# Redesigning an antibody Fv against a Sphingomonadaceae HPt domain

A histidine lies at the centre of the helical surface studied here, with arginines and a hydrophobic patch to one side and acidic residues to the other. The target is an HPt domain-containing protein from Sphingomonadaceae, and the sequence may represent just one domain of it. All structures are computed, and it is calculation, not experiment, that decides whether a change strengthens binding, weakens it or leaves it alone.

Target sequence: MSGPDQKMEMLRERFHRRAASDRAEMVVALRQGDLPQLLRLAHGLAGIAAIFGYREVSVRASALEDGIERELDGTALADLGGALIAALDEVGGSSCDRRT

Starting Fv: VH: EVQLQESGPSLVKPSQTLSLTCSVTGDSITSDKVSWIRKFPGNKLEYMGYILHRDYTFYHPSLKSRISITRDTSKNQHYLQLSSVTTEDTATYYCANRDDLYWGEGTLVTVSA VL: DIVLTQSPATLSVTPGDSVSLSCRASQSVDFEFHWYQQKSHESPRLLIKYEFESVSGIPSRFSGSGSGTDFTLSINSVETEDFGMYFCQQDLRFPYTFGGGTKLEIK

This is the structural model for those sequences.
Amino acid sequence: MSGPDQKMEMLRERFHRRAASDRAEMVVALRQGDLPQLLRLAHGLAGIAAIFGYREVSVRASALEDGIERELDGTALADLGGALIAALDEVGGSSCDRRT
Amino acid sequence: EVQLQESGPSLVKPSQTLSLTCSVTGDSITSDKVSWIRKFPGNKLEYMGYILHRDYTFYHPSLKSRISITRDTSKNQHYLQLSSVTTEDTATYYCANRDDLYWGEGTLVTVSA
Amino acid sequence: DIVLTQSPATLSVTPGDSVSLSCRASQSVDFEFHWYQQKSHESPRLLIKYEFESVSGIPSRFSGSGSGTDFTLSINSVETEDFGMYFCQQDLRFPYTFGGGTKLEIK
């Protein structure tokens, strides 16, 4: 395919590796109740995931940010974090599938 | 359109507390996060810190003992306090929307005896 | 802290020239890297977010490239309104940091 399509595919693969790393950090942060770390991870994912067309990741990251800011209880935050982690599990599926 | 406007004194004496207000117009600030950034003479920028809500502030380590960032969502205002200022704190101070990365106009604060 | 080093400090050009501004990071920065423009007597304005993504309303002559520790802002065919300061910024790890800036000025 053209060079721009190959460049975007390479950037998407880089995002997939980042998403896997963020997921691992988020699992730890949820278990520890580390709200500053959860905010950092959610904020980053909300911004960058949208660029690559991972709307569910972006929406759920924003929901977790909002939940922390509204001081939702630990059960609610665990539910929001779990939903984001589930969306992250769908990142890096078939490498042939691109959103257009 | 969202506008951010810094206000406060333009001259502060050494050892005093610098107090600035950031007013947000055009939209609610309940979803906005505000950062404070300053630009020193010579064009050096420093990200001073930001607030997500009053319990979650993040301050540059060099300022941690002197800085306070707070907000009042009912007034659409955010506040910066920097205590025990010296002439090294002379700078243009900006507030910025954290999510959209838009900056206010900035206000020059001179610290001078 | 992640230190961002911009070069050159000053770049003198004639309108119509194409230029590249460099920013190097002391640690790898992954995606959370941005470029700002600040013209005289104005506040900074975001040009490029997340390494490469143009902000709505920014002329297409501006583009961002690079990754890891080496980033470039390119301006194809500089226009007179482009003169001013350019800053890189990372917000991957707190404290967030800026480069020292590149002044783009008329030759």

Residues are numbered sequentially along each chain, not by an antibody convention. Binder residues are called heavy or light, and each variant is built on and compared with the current lead, initially the starting Fv.

## 1. Light positions 31 and 52

The first variant has methionine in place of light Phe31 (CDR-L1) and lysine in place of light Phe52 (CDR-L2). Phe31 rests against target Arg14, Phe15, Ile48 and Phe52, while light Phe52 covers target Leu11, Ile51 and Phe52.

The variant is predicted to bind far more weakly, and it cannot be placed reliably on the target. Trading rings for flexible chains, one of them charged, probably suits this hydrophobic patch badly.

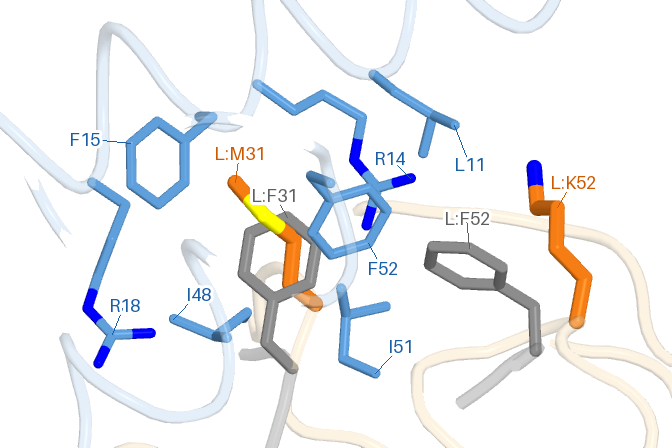
Light Phe31 to methionine and Phe52 to lysine near target Phe15, Ile51 and Phe52, with old side chains gray, new ones orange and target residues blue. In every panel, a dashed line is a polar contact in that particular model; the text counts only contacts that most of the models share.

## 2. Heavy positions 33, 52 and 56

Arginine is put in place of heavy Lys33 (CDR-H1), which forms a salt bridge with target Glu65. In CDR-H2, alanine stands in place of Leu52, which grazes target Leu39 and Glu69, and phenylalanine in place of Tyr56, which grazes target Ile68.

The predicted effect is positive, and this variant becomes the current lead. Arg33 pairs with target Glu65, Asp66 and Glu69, Ala52 sits against Glu69, and Phe56 meets Leu39 and Glu69. Heavy Arg98 also gains a salt bridge to Glu65. Arginine's broad guanidinium group plausibly suits the acidic cluster, although the gain belongs to the changes jointly.

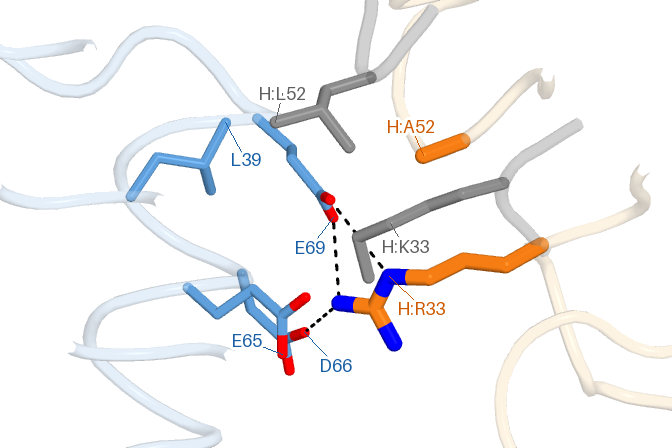
Heavy Lys33 to arginine and Leu52 to alanine, with target Leu39, Glu65, Asp66 and Glu69.

## 3. Heavy positions 50 and 56

This variant carries glutamate in place of heavy Tyr50 (CDR-H2) and leucine in place of heavy Phe56. Both rings face target Leu39 and Glu69, the tyrosine touching only lightly.

It is a much poorer predicted binder, with no dependable model of the complex. A carboxylate near Glu69 may be repelled, and leucine offers less flat surface than phenylalanine.

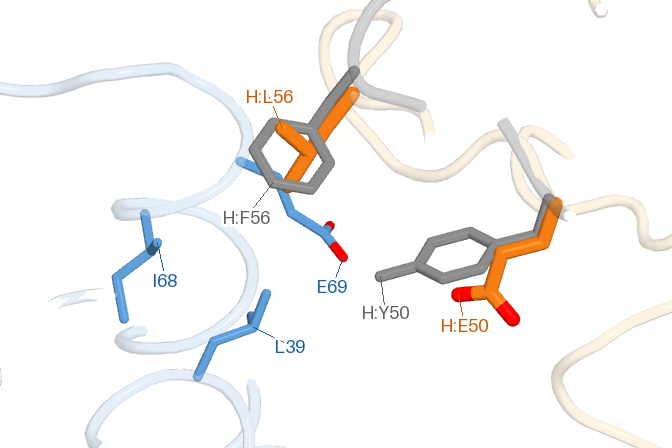
Heavy Tyr50 to glutamate and Phe56 to leucine, laid onto the earlier pose, with target Leu39, Ile68 and Glu69.

## 4. Light positions 32 and 92

Aspartate goes in place of light Glu32 (CDR-L1), a salt-bridge partner of target Arg18, and tyrosine in place of light Leu92 (CDR-L3), which brushes target Arg18 and Arg40.

The result is predicted to bind more tightly and takes over as the current lead. Asp32 keeps the salt bridge, while Tyr92 only skims Arg40. Light Asp30 now leans on Arg18 but loses a backbone hydrogen bond to it, and light Phe31 trades contact with Arg18 for target Leu11. The shorter acid may let the loop settle better, but the contacts offer no clear explanation.

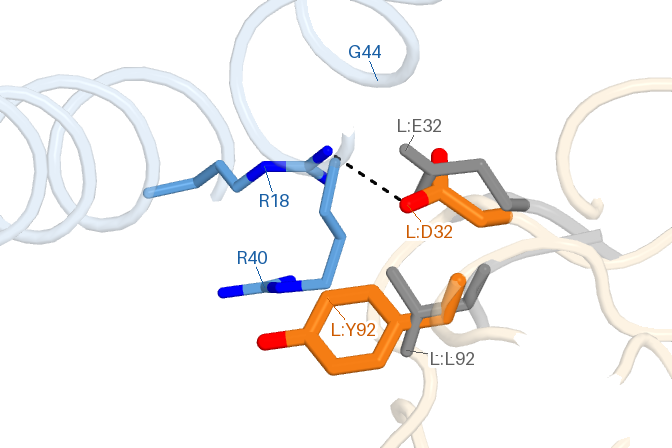
Light Glu32 to aspartate and Leu92 to tyrosine, with target Arg18, Arg40 and Gly44.

## 5. Heavy position 52, light positions 30 and 50

Here tyrosine stands in place of heavy Ala52, which touches target Glu69. Asparagine is in place of light Asp30 (CDR-L1), which pairs with target Arg14 and Arg18, and aspartate in place of light Tyr50 (CDR-L2), which lies over target Gly47, Ile48 and Ile51.

The predicted effect is strongly negative, so the current lead stays. The Fv moves, with heavy Tyr52 meeting Leu39, Asn30 touching Arg18 without salt bridges, and Asp50 retaining only Ile48. Charge is removed where it has partners and added on a nonpolar surface, and either could be costly.

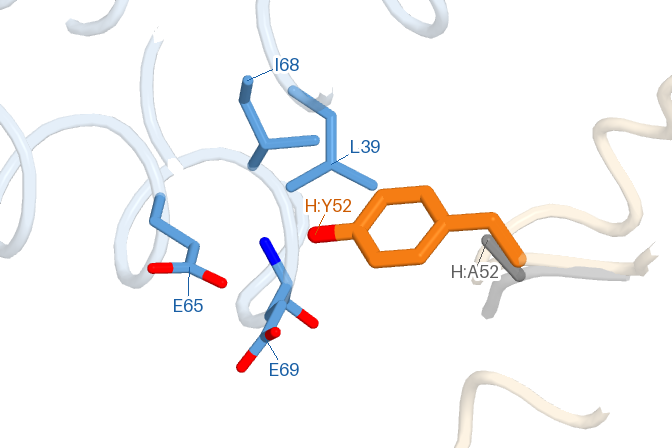
Heavy Ala52 to tyrosine, the old binder laid onto the new pose, with target Leu39, Glu65 and Glu69.

## 6. Heavy positions 33 and 50, light position 52

The changes are lysine in place of heavy Arg33, phenylalanine in place of heavy Tyr50 and leucine in place of light Phe52. In the current lead, these respectively engage the acidic cluster, hydrogen-bond to target Glu69 and cover the hydrophobic patch.

This combination is predicted to bind much more weakly. Lys33 merely grazes target His43, heavy Phe50 has no lasting contact, and light Leu52 scarcely reaches target Ile51. Though chemically conservative, the changes remove a guanidinium, a hydroxyl and a ring that all appear useful.

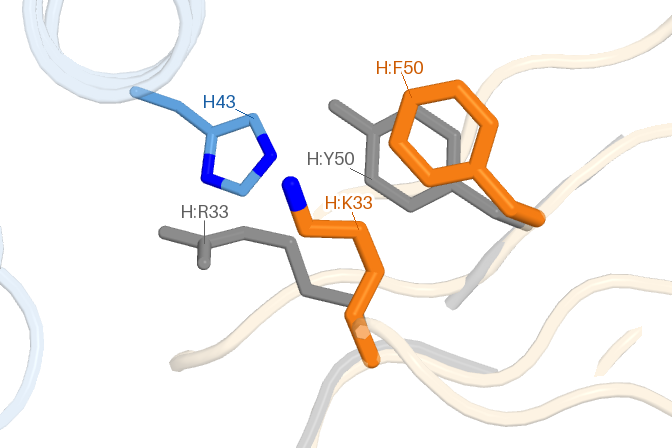
Heavy Arg33 to lysine and Tyr50 to phenylalanine, the old binder laid onto the new pose, with target His43.

## 7. Heavy position 98, light position 91

Threonine is introduced in place of heavy Arg98 (CDR-H3), which lies against target His43, hydrogen-bonds to it and pairs with target Glu65. Asparagine comes in place of light Asp91 (CDR-L3), which brushes His43.

A far poorer predicted binder results. Neither new residue holds a contact, the Fv repositions, and heavy Arg33 loses its bridge to target Asp66. Threonine presumably lacks the reach and charge to connect His43 with Glu65.

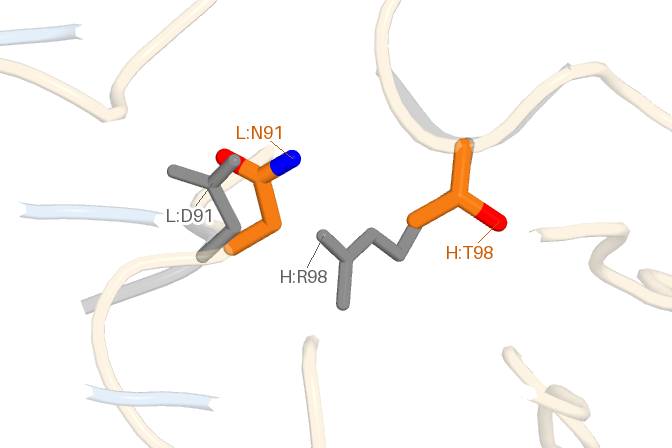
Heavy Arg98 to threonine and light Asp91 to asparagine, the old binder laid onto the new pose, with no target residue close enough to draw.

## 8. Light positions 52, 91 and 93

This light chain has leucine in place of Phe52, glutamine in place of Asp91 and histidine in place of Arg93 (CDR-L3). Phe52 covers the hydrophobic patch, Asp91 grazes target His43, and Arg93 rests against target Arg40 despite their like charges.

The predicted effect is again heavily negative, and no trustworthy arrangement emerges. Any relief of repulsion at Arg40 seems to be outweighed, perhaps by loss of the ring, a change shared with variant 6.

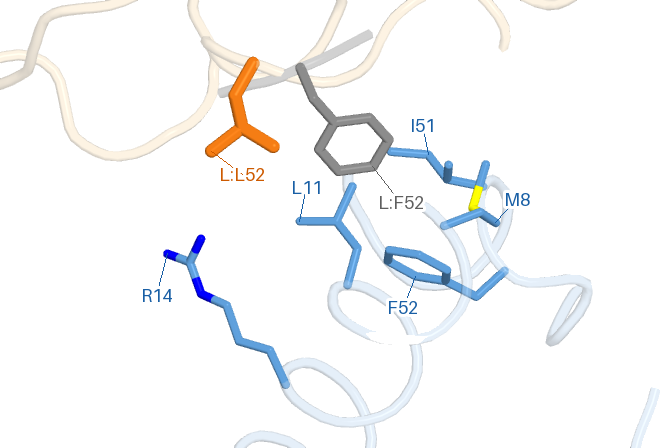
Light Phe52 to leucine, with target Met8, Leu11, Ile51 and Phe52.

## 9. Heavy position 99, light positions 52 and 96

Isoleucine appears in place of heavy Asp99 (CDR-H3) and phenylalanine in place of light Tyr96 (CDR-L3), both old residues being marginal neighbours of target His43. On the hydrophobic patch, tyrosine is in place of light Phe52.

The variant is predicted to bind far more weakly. Ile99 does settle against His43, but Phe96 makes no consistent contact, and Tyr52 keeps target Leu11 while losing Ile51 and Phe52. Heavy-chain contacts with target Asp66 and Glu69 also lapse. A ring alone may not suffice at light 52, where a hydroxyl could be hard to accommodate.

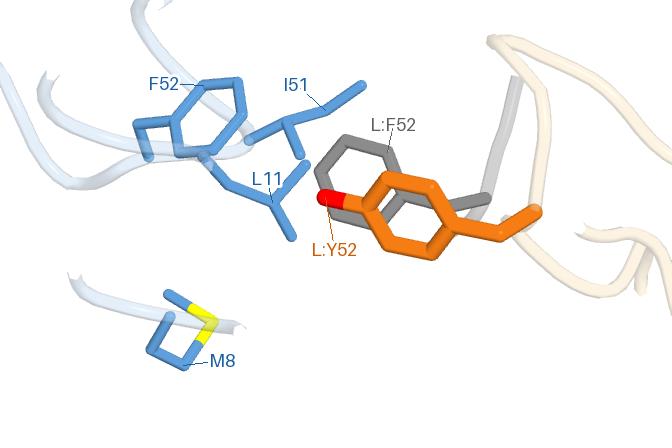
Light Phe52 to tyrosine, with target Met8, Leu11, Ile51 and Phe52.

## 10. Light positions 32, 92 and 96

Histidine is set in place of light Asp32, which pairs with target Arg18. Tryptophan in place of light Tyr92 and glycine in place of light Tyr96 alter residues that only skim target Arg40 and His43, respectively.

This is a much poorer predicted binder. His32 hydrogen-bonds to Arg18 and touches target Gly44, Trp92 lies against Arg18, and Gly96 contributes no stable contact. The new interactions probably cannot replace the salt bridge, and glycine may loosen the loop.

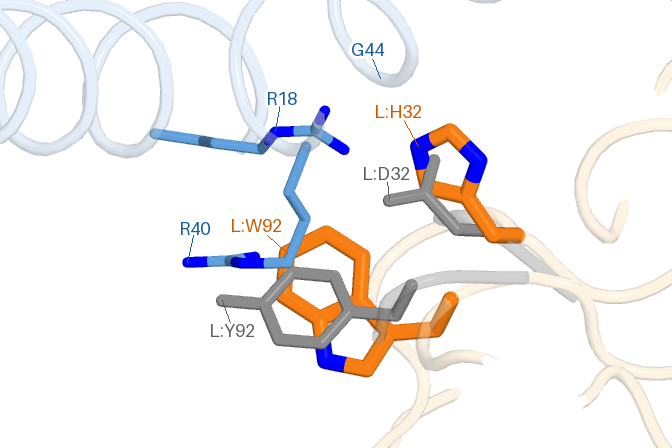
Light Asp32 to histidine and Tyr92 to tryptophan, with target Arg18, Arg40 and Gly44.

## 11. Heavy position 50, light positions 31 and 32

Tryptophan stands in place of heavy Tyr50, which hydrogen-bonds to target Glu69. Isoleucine is in place of light Phe31, which spans the hydrophobic patch, and asparagine in place of light Asp32, the partner of target Arg18.

The predicted effect is negative and large, leaving the binding geometry uncertain. The likely cause is the combined loss of a hydroxyl, a broad ring and a complementary charge.

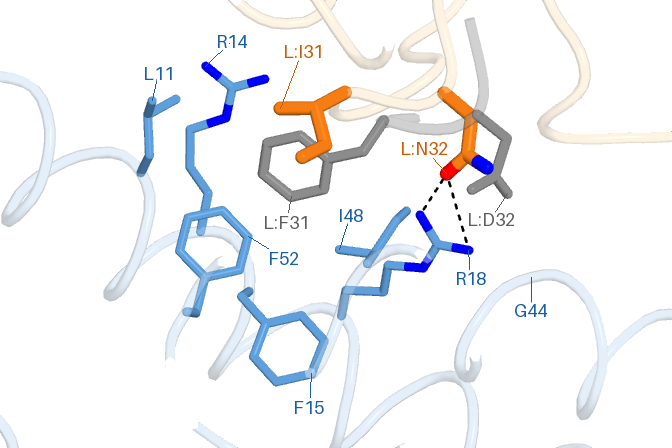
Light Phe31 to isoleucine and Asp32 to asparagine, with target Leu11, Phe15, Arg18 and Ile48.

## 12. Heavy positions 98 and 99, light position 50

The heavy chain receives tyrosine in place of Arg98, which links target His43 and Glu65, and asparagine in place of Asp99, which grazes His43. Isoleucine goes in place of light Tyr50, over target Gly47, Ile48 and Ile51.

The design is predicted to bind much more weakly. Asn99 gains a hydrogen bond to His43, but Tyr98 finds no persistent partner, and Ile50 keeps the target isoleucines while losing Gly47. Size alone seems not to replace arginine, and a flat ring may fit over glycine better than a branched chain does.

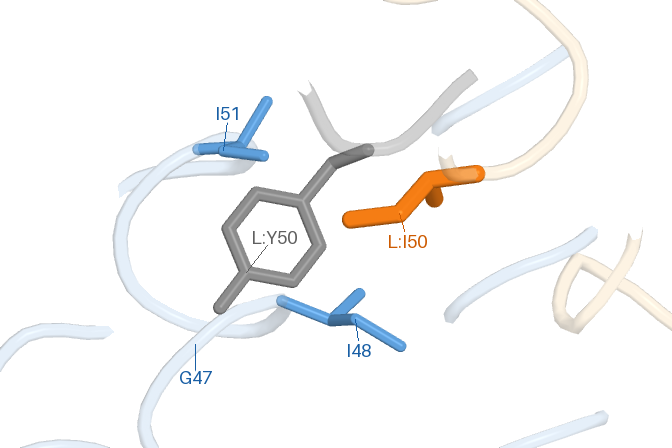
Light Tyr50 to isoleucine, with target Gly47, Ile48 and Ile51.

## 13. Light positions 30 and 50

This variant has tryptophan in place of light Asp30, which pairs with target Arg14 and Arg18, and glutamine in place of light Tyr50, which covers target Gly47, Ile48 and Ile51.

It proves a far poorer predicted binder. Trp30 lies along target Arg14, Arg17 and Arg18 but cannot form salt bridges, and Gln50 touches only Ile48. As in variant 5, the acid and the ring disappear together, so their contributions cannot be separated.

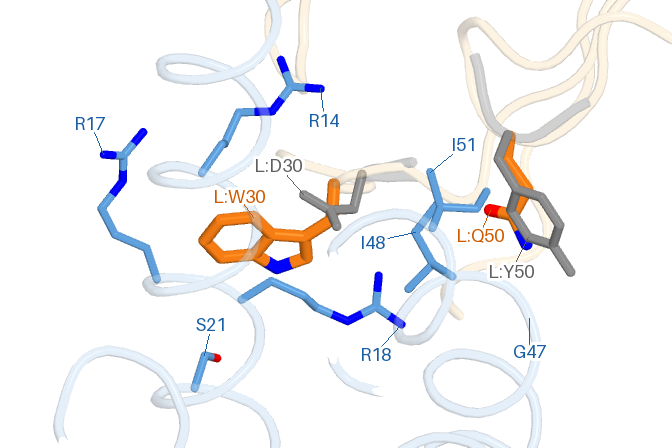
Light Asp30 to tryptophan and Tyr50 to glutamine, with target Arg14, Arg18, Ile48 and Ile51.

## 14. Heavy positions 33 and 53, light position 92

Lysine is used in place of heavy Arg33 at the acidic cluster, and serine in place of heavy His53 (CDR-H2), which hydrogen-bonds to target Glu69 and touches Arg70. Arginine is in place of light Tyr92, which skims target Arg40.

The predicted effect is negative, though less severe than in the other losses so far. Lys33 pairs with target Glu65 and Glu69 but not Asp66, and Ser53 keeps the hydrogen bond while losing Arg70. Arg92 gains a salt bridge to target Asp22 and a backbone hydrogen bond to Arg40, yet crowds the like-charged Arg18. Partial preservation of the acidic contacts may limit the damage.

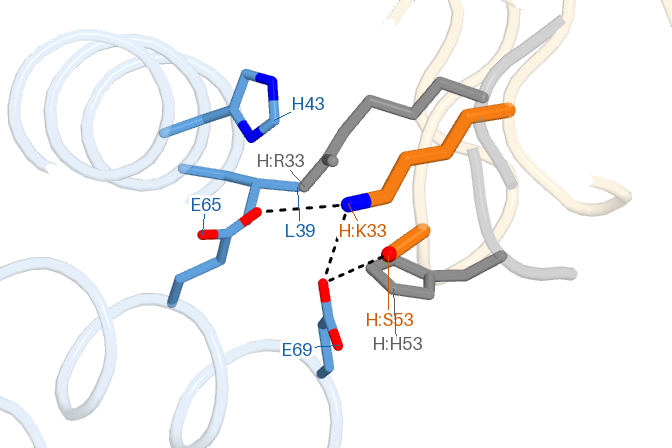
Heavy Arg33 to lysine and His53 to serine, the old binder laid onto the new pose, with target His43, Glu65 and Glu69.

## 15. Heavy position 52, light positions 52 and 91

Leucine returns in place of heavy Ala52, beside target Glu69. Tyrosine is in place of light Phe52 on the hydrophobic patch, and glutamate in place of light Asp91, which brushes target His43.

The variant is predicted to bind far more weakly. In an altered orientation, heavy Leu52 meets target Leu39, light Tyr52 again retains only target Leu11, and Glu91 has no firm contact. Together with variant 5, this suggests that bulk at heavy 52 may displace the loop from Glu69.

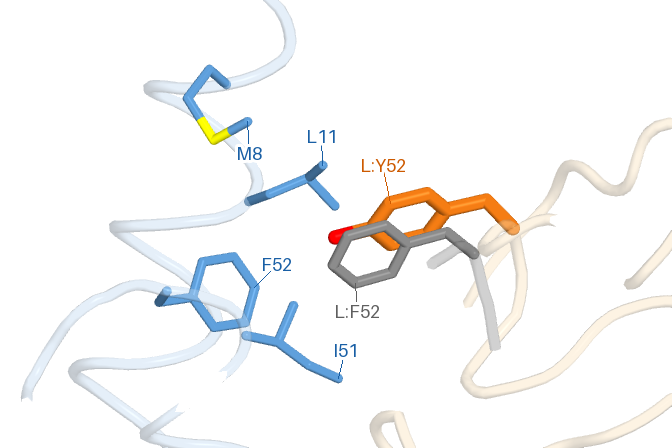
Light Phe52 to tyrosine, with target Met8, Leu11, Ile51 and Phe52.

## 16. Light positions 52, 53 and 92

Asparagine stands in place of light Phe52 on the hydrophobic patch, and aspartate in place of its neighbour Glu53, which touches target Ile51. Phenylalanine is in place of light Tyr92, which skims target Arg40.

The outcome is a much poorer predicted binder. Asn52 only grazes target Leu11, although Asp53 keeps Ile51 and Phe92 meets target Arg18. Heavy Arg33 also loses much of its hold on the acidic cluster. A small polar side chain probably leaves the patch poorly covered.

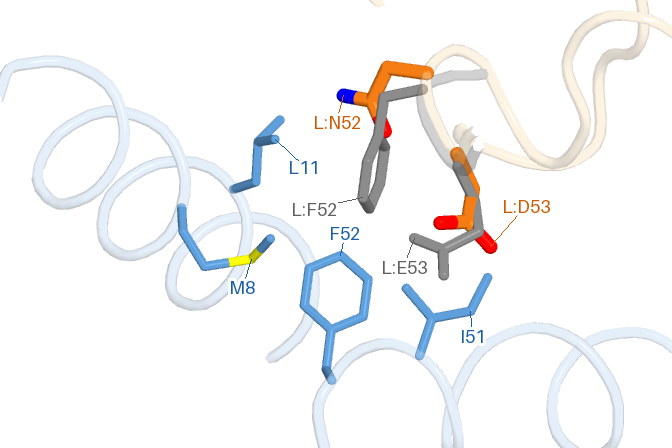
Light Phe52 to asparagine and Glu53 to aspartate, with target Leu11, Ile51 and Phe52.

## What the predictions favor

The best design is variant 4, which carries heavy Arg33, Ala52 and Phe56 with light Asp32 and Tyr92. It is predicted to bind far more tightly than the starting Fv, and its interface is modelled with confidence.

Final Fv: VH: EVQLQESGPSLVKPSQTLSLTCSVTGDSITSDRVSWIRKFPGNKLEYMGYIAHRDFTFYHPSLKSRISITRDTSKNQHYLQLSSVTTEDTATYYCANRDDLYWGEGTLVTVSA VL: DIVLTQSPATLSVTPGDSVSLSCRASQSVDFDFHWYQQKSHESPRLLIKYEFESVSGIPSRFSGSGSGTDFTLSINSVETEDFGMYFCQQDYRFPYTFGGGTKLEIK

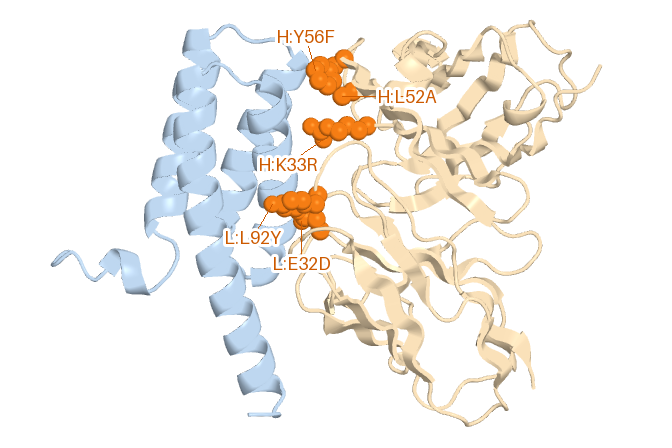
The final complex, with the target pale blue, the binder pale orange and side chains that differ from the start as orange spheres.

Because every variant combines changes, preferences at single positions remain inferences. On the heavy side, the predictions favor arginine at 33 for target Glu65, Asp66 and Glu69, and arginine at 98 for target His43 and Glu65. Around Glu69 they favor hydrogen-bond donors at 50 and 53 (tyrosine and histidine), a small residue at 52 and phenylalanine at 56, which also meets target Leu39.

On the light side, they favor acids at 30 and 32 facing target Arg14 and Arg18, supported by the untested Glu51. The hydrophobic patch of target Leu11, Phe15, Gly47, Ile48, Ile51 and Phe52 appears to want rings: phenylalanine at light 31 and 52, and tyrosine at light 50.

The predictions argue against polar or aliphatic substitutes for those rings, even tyrosine at light 52, and against neutralizing the paired charges, enlarging heavy 52 or placing an acid beside target Glu69. New contacts at the rim are not predicted to make up for losing these central ones.